The binder covers a patch of the target made mostly of loops, with the edge of a strand alongside, where aromatic side chains lie among charged and polar ones. The target is a DUF4625 domain-containing protein from a Flavobacteriales bacterium, and the binder is a nanobody. All structures here are predicted, and every verdict on binding is computed from their interfaces rather than measured.

Target sequence: MKSLKYILVALLLLAFSCKKEEVDPEFRITLKNTTPTNLQEFQENVMVTIEYQHPEGFMGFSDPDYLSLEIHDSRLTNPDFYHLQPLSPPSQTISIQGKINIEIDSPFRFGNGNSETLTYSLRIQDNKSKWSNTVTTPIITVNK

Starting nanobody: EVQLVESGGGLVQAGGSLRLSCVASGITVSNDIMAWYRQPPGNERDWVATIYKRRIAIADSVKGRFTVSRDNAKNTLYLQMNSLEPEDTATYYCWDYNNDIWGQGTLVTVSS

The two are predicted to dock like this:
């Protein structure tokens, strides 16, 4: 079956051809927890816990006007940007890993239905303007 | 008492433009979550745009054609509608989340 061999090779080539220009492979975050995933609007904030790994040890900026946390509510066309306090200032290159608890203000419904669903997609930026990969929460239900 | 009064609706030909106003009293529009909704004839209200502080969100269906702004000195919220299509025909409402108050609406009719 020669055709199956070529299909597998083509699929592998397509996977390796995916552009990761905005993502440093060594600057990684993973989603560890999202709670709650069913909430009443304006009553409960959403806590997202991510784990990060960075070979040079610096994320964010001390200047609060520099916004190194991107959060995209799936219902909106554009992401929001927030200040992320520096995790360590780099006078030297050190590898770090740790957890960040991100508290997102309680979502609300945009429409008049009894509920809406959304996800948050998150990524963080280091002090060299390199973005981490993106992580996406489970579906969150927002009720009236 | 909070009141929201929309104005600026009317009949406009497709491709045209219209600017809606929402004049508020009893609140300061720059402090509240404010939104525009529309209700097409025979349909439910659809979200159009939200403004809160510097955060502006616009529905995909009108992205690039509609913009939202406010004039804090006049305590007024605006919806600028460009490149209007017959599908934009609706009653447009201003909404104050913080008080759960709707205006009475202003009718926009887009003719082909």

Residues are numbered sequentially along each chain, not by an antibody scheme. At the start, the binder's Ile33 and Tyr97 meet the target's Phe42, its framework residues Tyr37 and Trp47 engage the target's Phe110, and its Arg55 pairs with the target's Asp80. Each round tests a mutation against the template, the best design so far.

## Round 1: position 55

Problem: What happens with tyrosine in place of Arg55, in the binder's CDR2 loop?

Solution: The variant comes out behind in the prediction. Arginine forms a salt bridge with the target's Asp80, which a neutral tyrosine cannot do. That loss is a likely cause, though the variant cannot be placed reliably on the target.

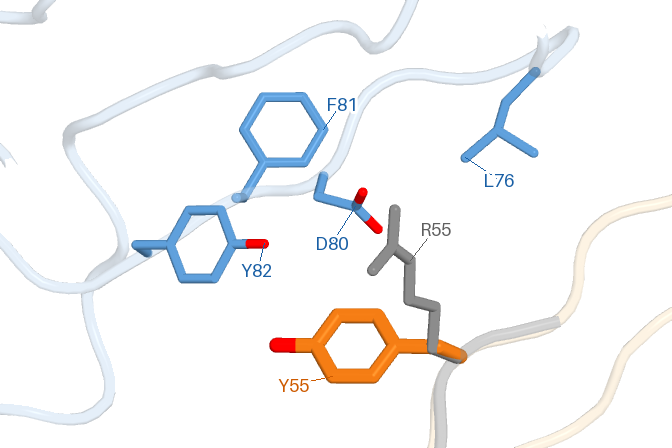
Tyrosine (orange) in place of Arg55 (gray), laid onto the template's pose, with the target's Leu76, Asp80, Phe81 and Tyr82 in blue. Here and below, any dashes link polar atoms that lie close in one sampled model; only those that persist from model to model count as bonds in the text.

## Round 2: position 97

Problem: How does the binder fare with phenylalanine in place of Tyr97, in CDR3?

Solution: The predicted effect is negative. Tyrosine rests against the target's Phe42, and phenylalanine keeps the ring, yet the pose becomes uncertain. The missing hydroxyl may matter, although the ring contact does not show why.

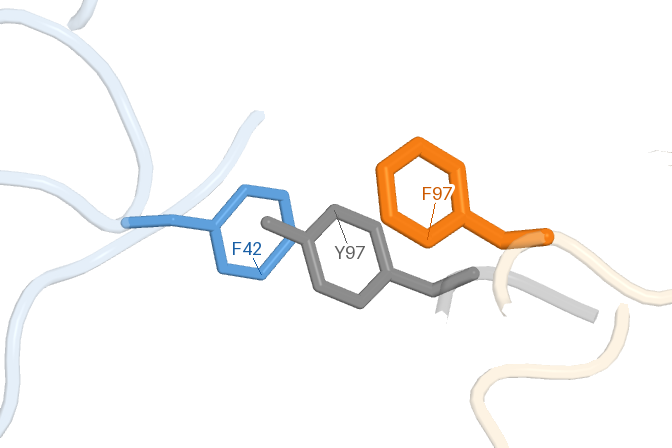
Phenylalanine in place of Tyr97, with the target's Phe42.

## Round 3: position 55

Problem: What does glutamate in place of the binder's Arg55 do?

Solution: It underperforms in silico. No dependable pose emerges, but reversing the charge rules out the salt bridge and would probably set two repelling carboxylates near each other, the binder's glutamate and the target's Asp80.

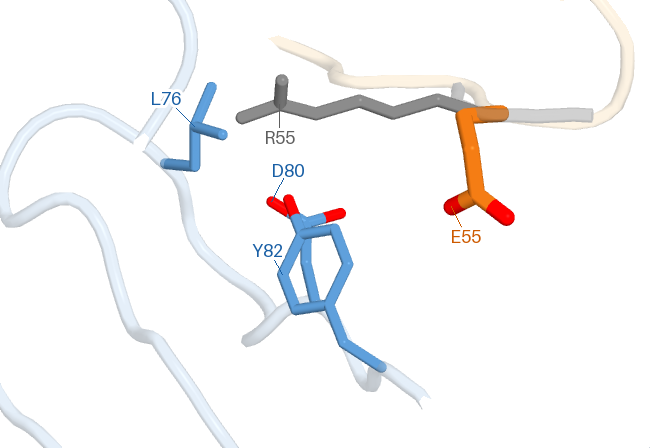
Glutamate in place of Arg55, laid onto the template's pose, with the target's Leu76, Asp80 and Tyr82.

## Round 4: position 33

Problem: What follows from tyrosine in place of Ile33, in the binder's CDR1?

Solution: The mutation is predicted to be damaging. Isoleucine nestles against the target's Phe42 and Phe108, a natural match for a compact hydrophobic side chain. Tyrosine leaves the binding mode unresolved, perhaps because its long, rigid ring fits poorly there.

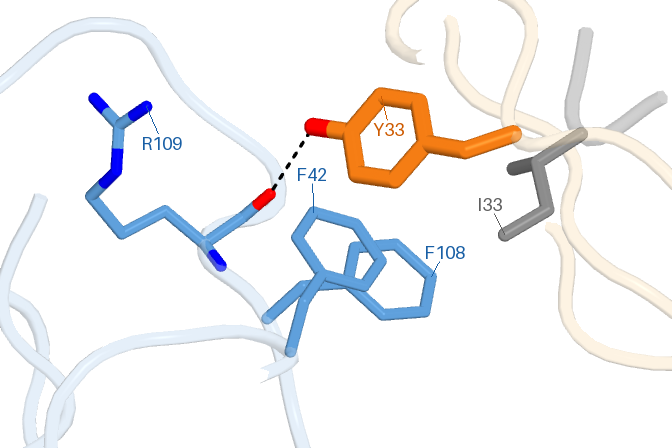
Tyrosine in place of Ile33, with the target's Phe42, Phe108 and Arg109.

## Round 5: position 97

Problem: How does tryptophan in place of the binder's Tyr97 compare?

Solution: Tryptophan comes out behind in the prediction, and its contacts cannot be read with confidence. It offers more aromatic surface than tyrosine for the target's Phe42, so ring area alone seems not to be what this position needs.

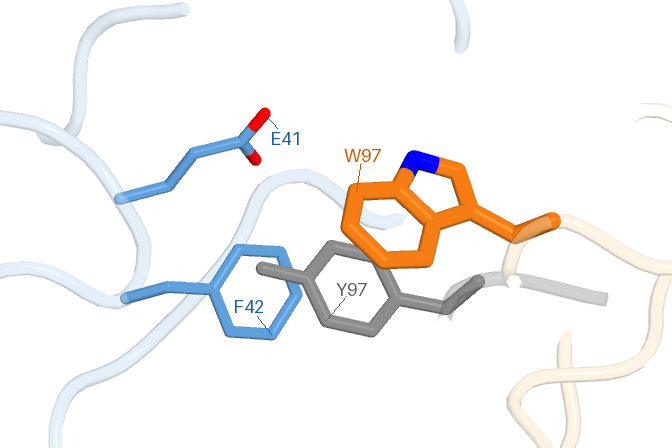
Tryptophan in place of Tyr97, with the target's Glu41 and Phe42.

## Round 6: position 33

Problem: What is the effect of tryptophan in place of the binder's Ile33?

Solution: The template outperforms this variant in silico. Isoleucine's fit against the target's Phe42 and Phe108 gives way to an uncertain arrangement. As with tyrosine, crowding by a large ring is a plausible reason.

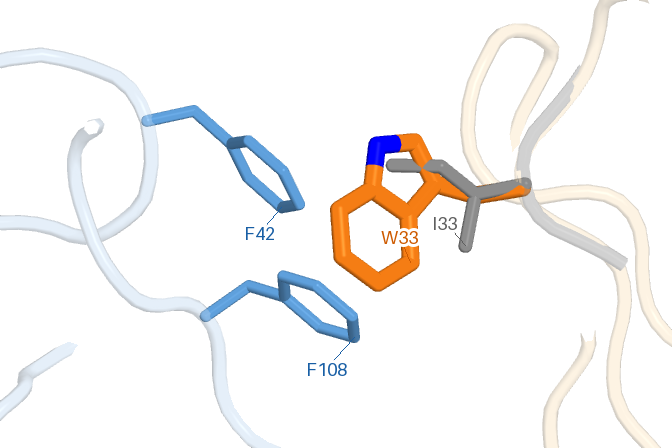
Tryptophan in place of Ile33, laid onto the template's pose, with the target's Phe42 and Phe108.

## Round 7: position 55

Problem: Where does histidine in place of the binder's Arg55 leave the design?

Solution: Behind the template in the prediction, and without a trustworthy pose. Histidine is shorter than arginine and mostly uncharged at neutral pH, so it probably cannot maintain the salt bridge to the target's Asp80.

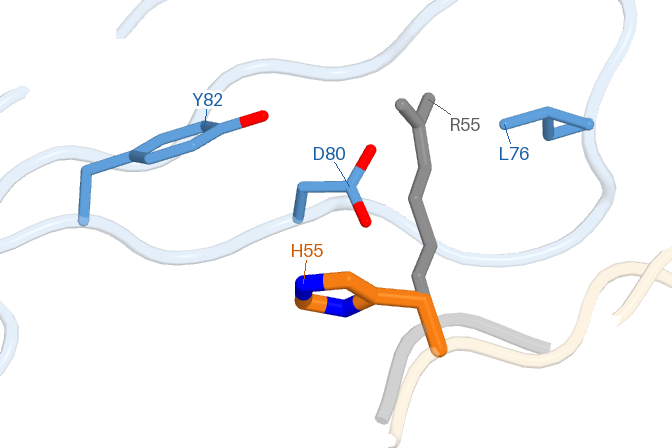
Histidine in place of Arg55, laid onto the template's pose, with the target's Leu76, Asp80 and Tyr82.

## Round 8: position 58

Problem: What happens with valine in place of Ile58, in the binder's CDR2?

Solution: The variant outperforms the template in silico and takes over that role. Valine is one carbon smaller but still branched and hydrophobic. Both residues only graze the target's Thr77, so the contacts do not explain the gain.

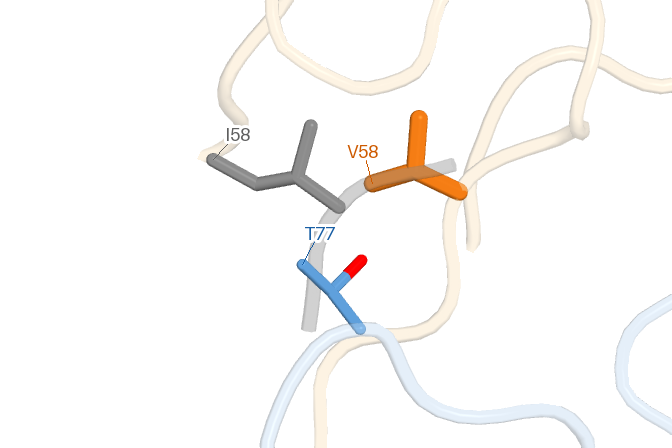
Valine in place of Ile58, with the target's Thr77.

## Round 9: position 56

Problem: How does the binder fare with alanine in place of Ile56, also in CDR2?

Solution: The predicted effect is negative. Isoleucine merely brushes the target's Leu76 and Thr77, yet with alanine the complex is no longer modelled convincingly. Such light contact hardly accounts for this, and the larger side chain may instead help shape the binder's loop.

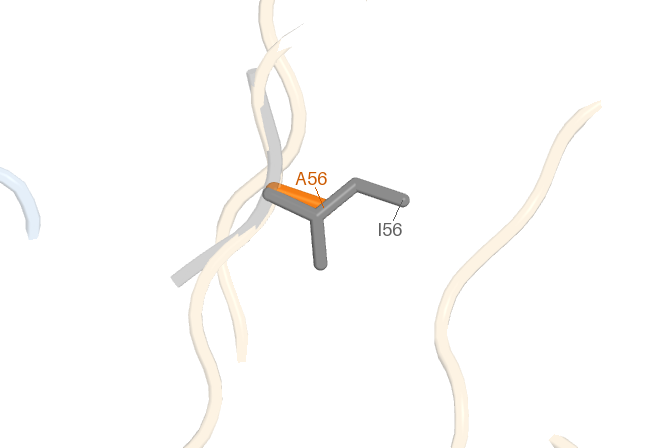
Alanine in place of Ile56, laid onto the template's pose, with no target residue close enough to be drawn.

## Round 10: position 97

Problem: On the template carrying Val58, what does phenylalanine in place of Tyr97 do?

Solution: It again underperforms in silico. In this template, tyrosine hydrogen-bonds to the target's Glu41 and Arg109 as well as leaning on Phe42. Phenylalanine has no polar tip and yields no reliable pose, which suggests that the position needs more than hydrophobic contact.

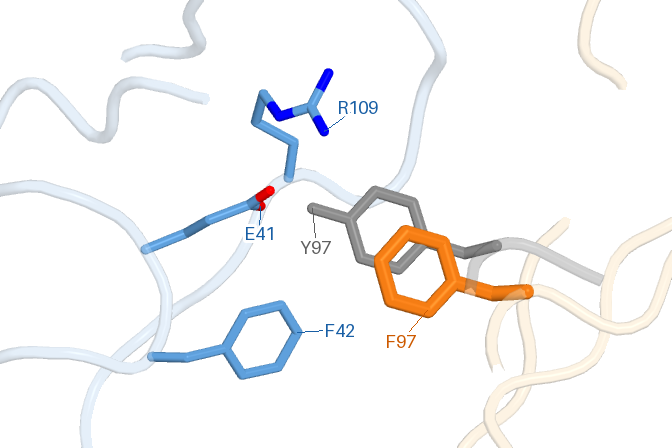
Phenylalanine in place of Tyr97, with the target's Glu41, Phe42 and Arg109.

## Round 11: position 33

Problem: What comes of phenylalanine in place of the binder's Ile33?

Solution: This mutation is predicted to be damaging, and the binder's placement becomes doubtful. Phenylalanine is hydrophobic like isoleucine, so polarity is unlikely to be the shared problem with rings here. The space beside the target's Phe42 and Phe108 seems to suit a smaller, branched shape.

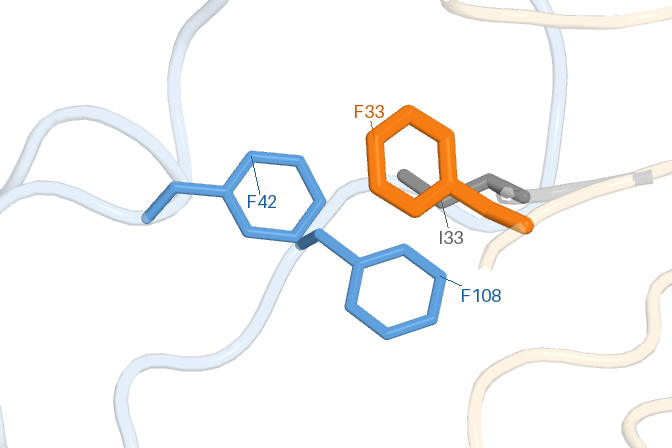
Phenylalanine in place of Ile33, laid onto the template's pose, with the target's Phe42 and Phe108.

## Round 12: position 98

Problem: What is the effect of aspartate in place of Asn98, in the binder's CDR3?

Solution: Aspartate comes out ahead in the prediction and joins Val58 in the template. It adds a negative charge with almost no change of shape. Neither residue keeps a consistent contact with the target, so any influence is presumably indirect.

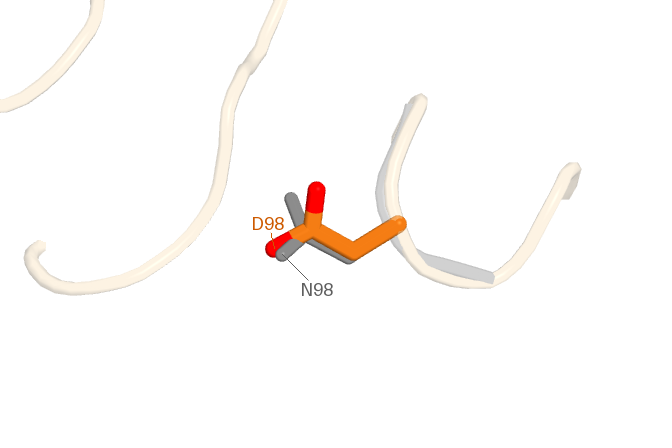
Aspartate in place of Asn98, with the old binder laid onto the new pose and no target residue close enough to be drawn.

## Round 13: position 97

Problem: How does arginine in place of the binder's Tyr97 compare?

Solution: The predicted effect is strongly positive, and this variant becomes the template. In the outgoing template, tyrosine's only steady contact is with the target's Phe42. Arginine keeps that packing, adds a salt bridge to the target's Glu41 and hydrogen-bonds to the backbone of its Arg109. The long side chain thus serves both an aromatic neighbour and polar ones, apparently outweighing the nearby positive charge of Arg109.

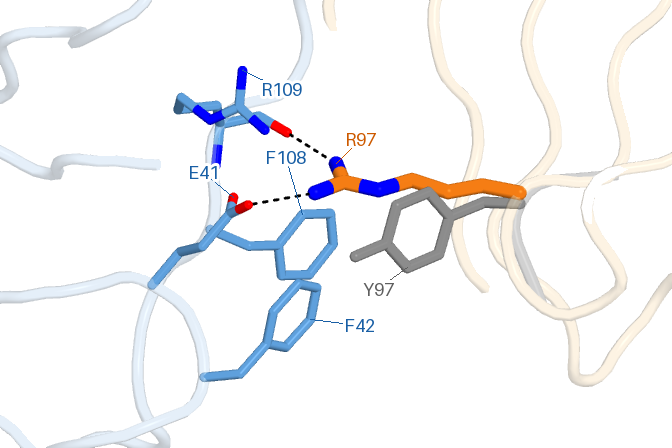
Arginine in place of Tyr97, with the target's Glu41, Phe42, Phe108 and Arg109.

## Round 14: position 97

Problem: What happens with valine in place of the binder's Arg97?

Solution: The variant falls far behind in the prediction. Valine makes no lasting contact with the target, giving up the Glu41 salt bridge, the Phe42 packing and the bond to the Arg109 backbone. It appears too short and nonpolar, and relief from the like charge does not compensate.

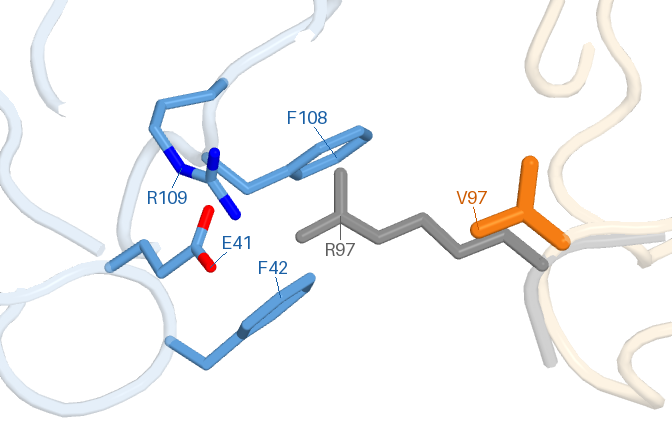
Valine in place of Arg97, with the target's Glu41, Phe42, Phe108 and Arg109.

## Round 15: position 50

Problem: What does glutamine in place of Thr50, in the binder's CDR2, do?

Solution: It is predicted to be severely damaging. Threonine both packs against the target's Phe110 and hydrogen-bonds to its backbone. Glutamine can form hydrogen bonds too, but no credible pose is found, possibly because its longer side chain overshoots this close-range partner.

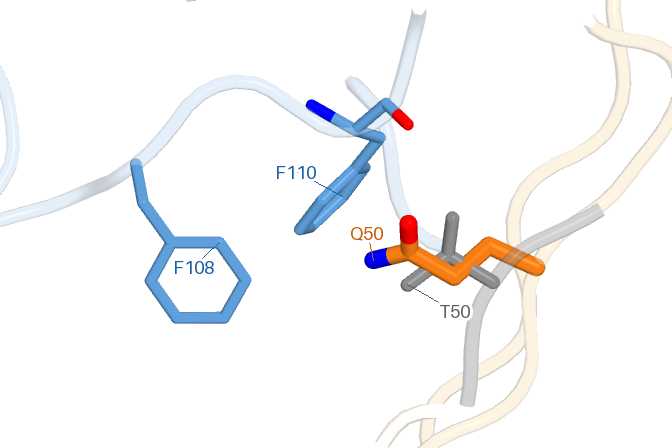
Glutamine in place of Thr50, with the target's Phe108 and Phe110.

## Round 16: position 55

Problem: How does the design fare with asparagine in place of the binder's Arg55?

Solution: It underperforms in silico. In this template, arginine lies against the target's Leu76 and Asp80, forms the Asp80 salt bridge and hydrogen-bonds to Tyr82. Asparagine still touches Leu76, but turns to the target's Asn78 and hydrogen-bonds to the backbone of Thr77 and Asn78. Elsewhere, the binder's Tyr52 gains contact with the target's Phe110, while Ile33 loses Phe42. The new contacts seem not to repay these losses.

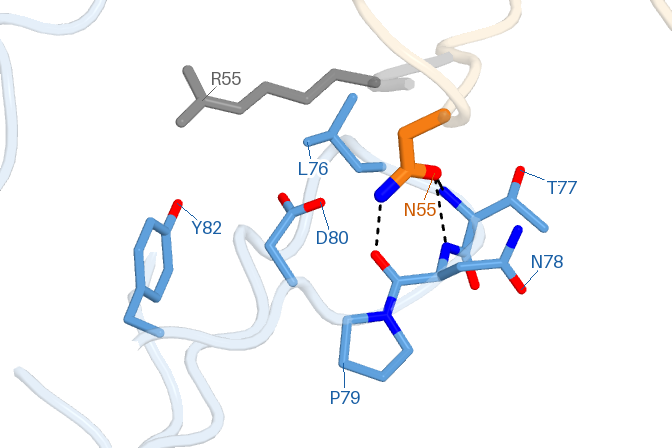
Asparagine in place of Arg55, with the target's Leu76, Thr77, Asn78, Asp80 and Tyr82.

## What this target wants

The best design is the template from round 13, carrying Val58, Asp98 and Arg97. It comes out far ahead of the start in the prediction, with a confidently modelled interface.

Final nanobody: EVQLVESGGGLVQAGGSLRLSCVASGITVSNDIMAWYRQPPGNERDWVATIYKRRIAVADSVKGRFTVSRDNAKNTLYLQMNSLEPEDTATYYCWDRDNDIWGQGTLVTVSS

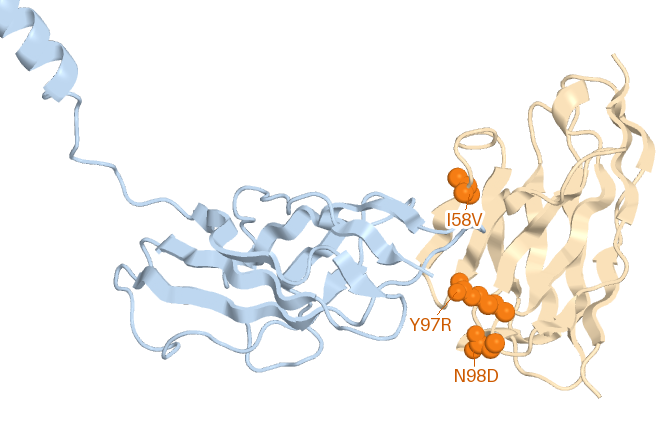
The final complex, with the target in pale blue, the binder in pale orange and the side chains that differ from the start as orange spheres.

The predictions favor arginine at binder positions 55 and 97, each reaching an acidic target residue, Asp80 and Glu41 respectively. Both also pack and hydrogen-bond, so length probably matters along with charge.

At the target's aromatic patch, they favor compact side chains: the binder's Ile33 against Phe42 and Phe108, and its Thr50 against Phe110 and that residue's backbone. The binder's Trp47 and Ala57 also meet Phe110, its Tyr52 meets Phe108 and its Tyr37 meets Asn112, though these positions go untested. Ile56, whose backbone hydrogen-bonds to that of the target's Thr77 in the final model, is preferred to alanine. Val58 and Asp98 are predicted to be advantageous for reasons the contacts leave open.

The predictions argue against aromatic rings at binder position 33, glutamine at 50, neutral or acidic replacements at 55, and short or purely hydrophobic side chains at 97.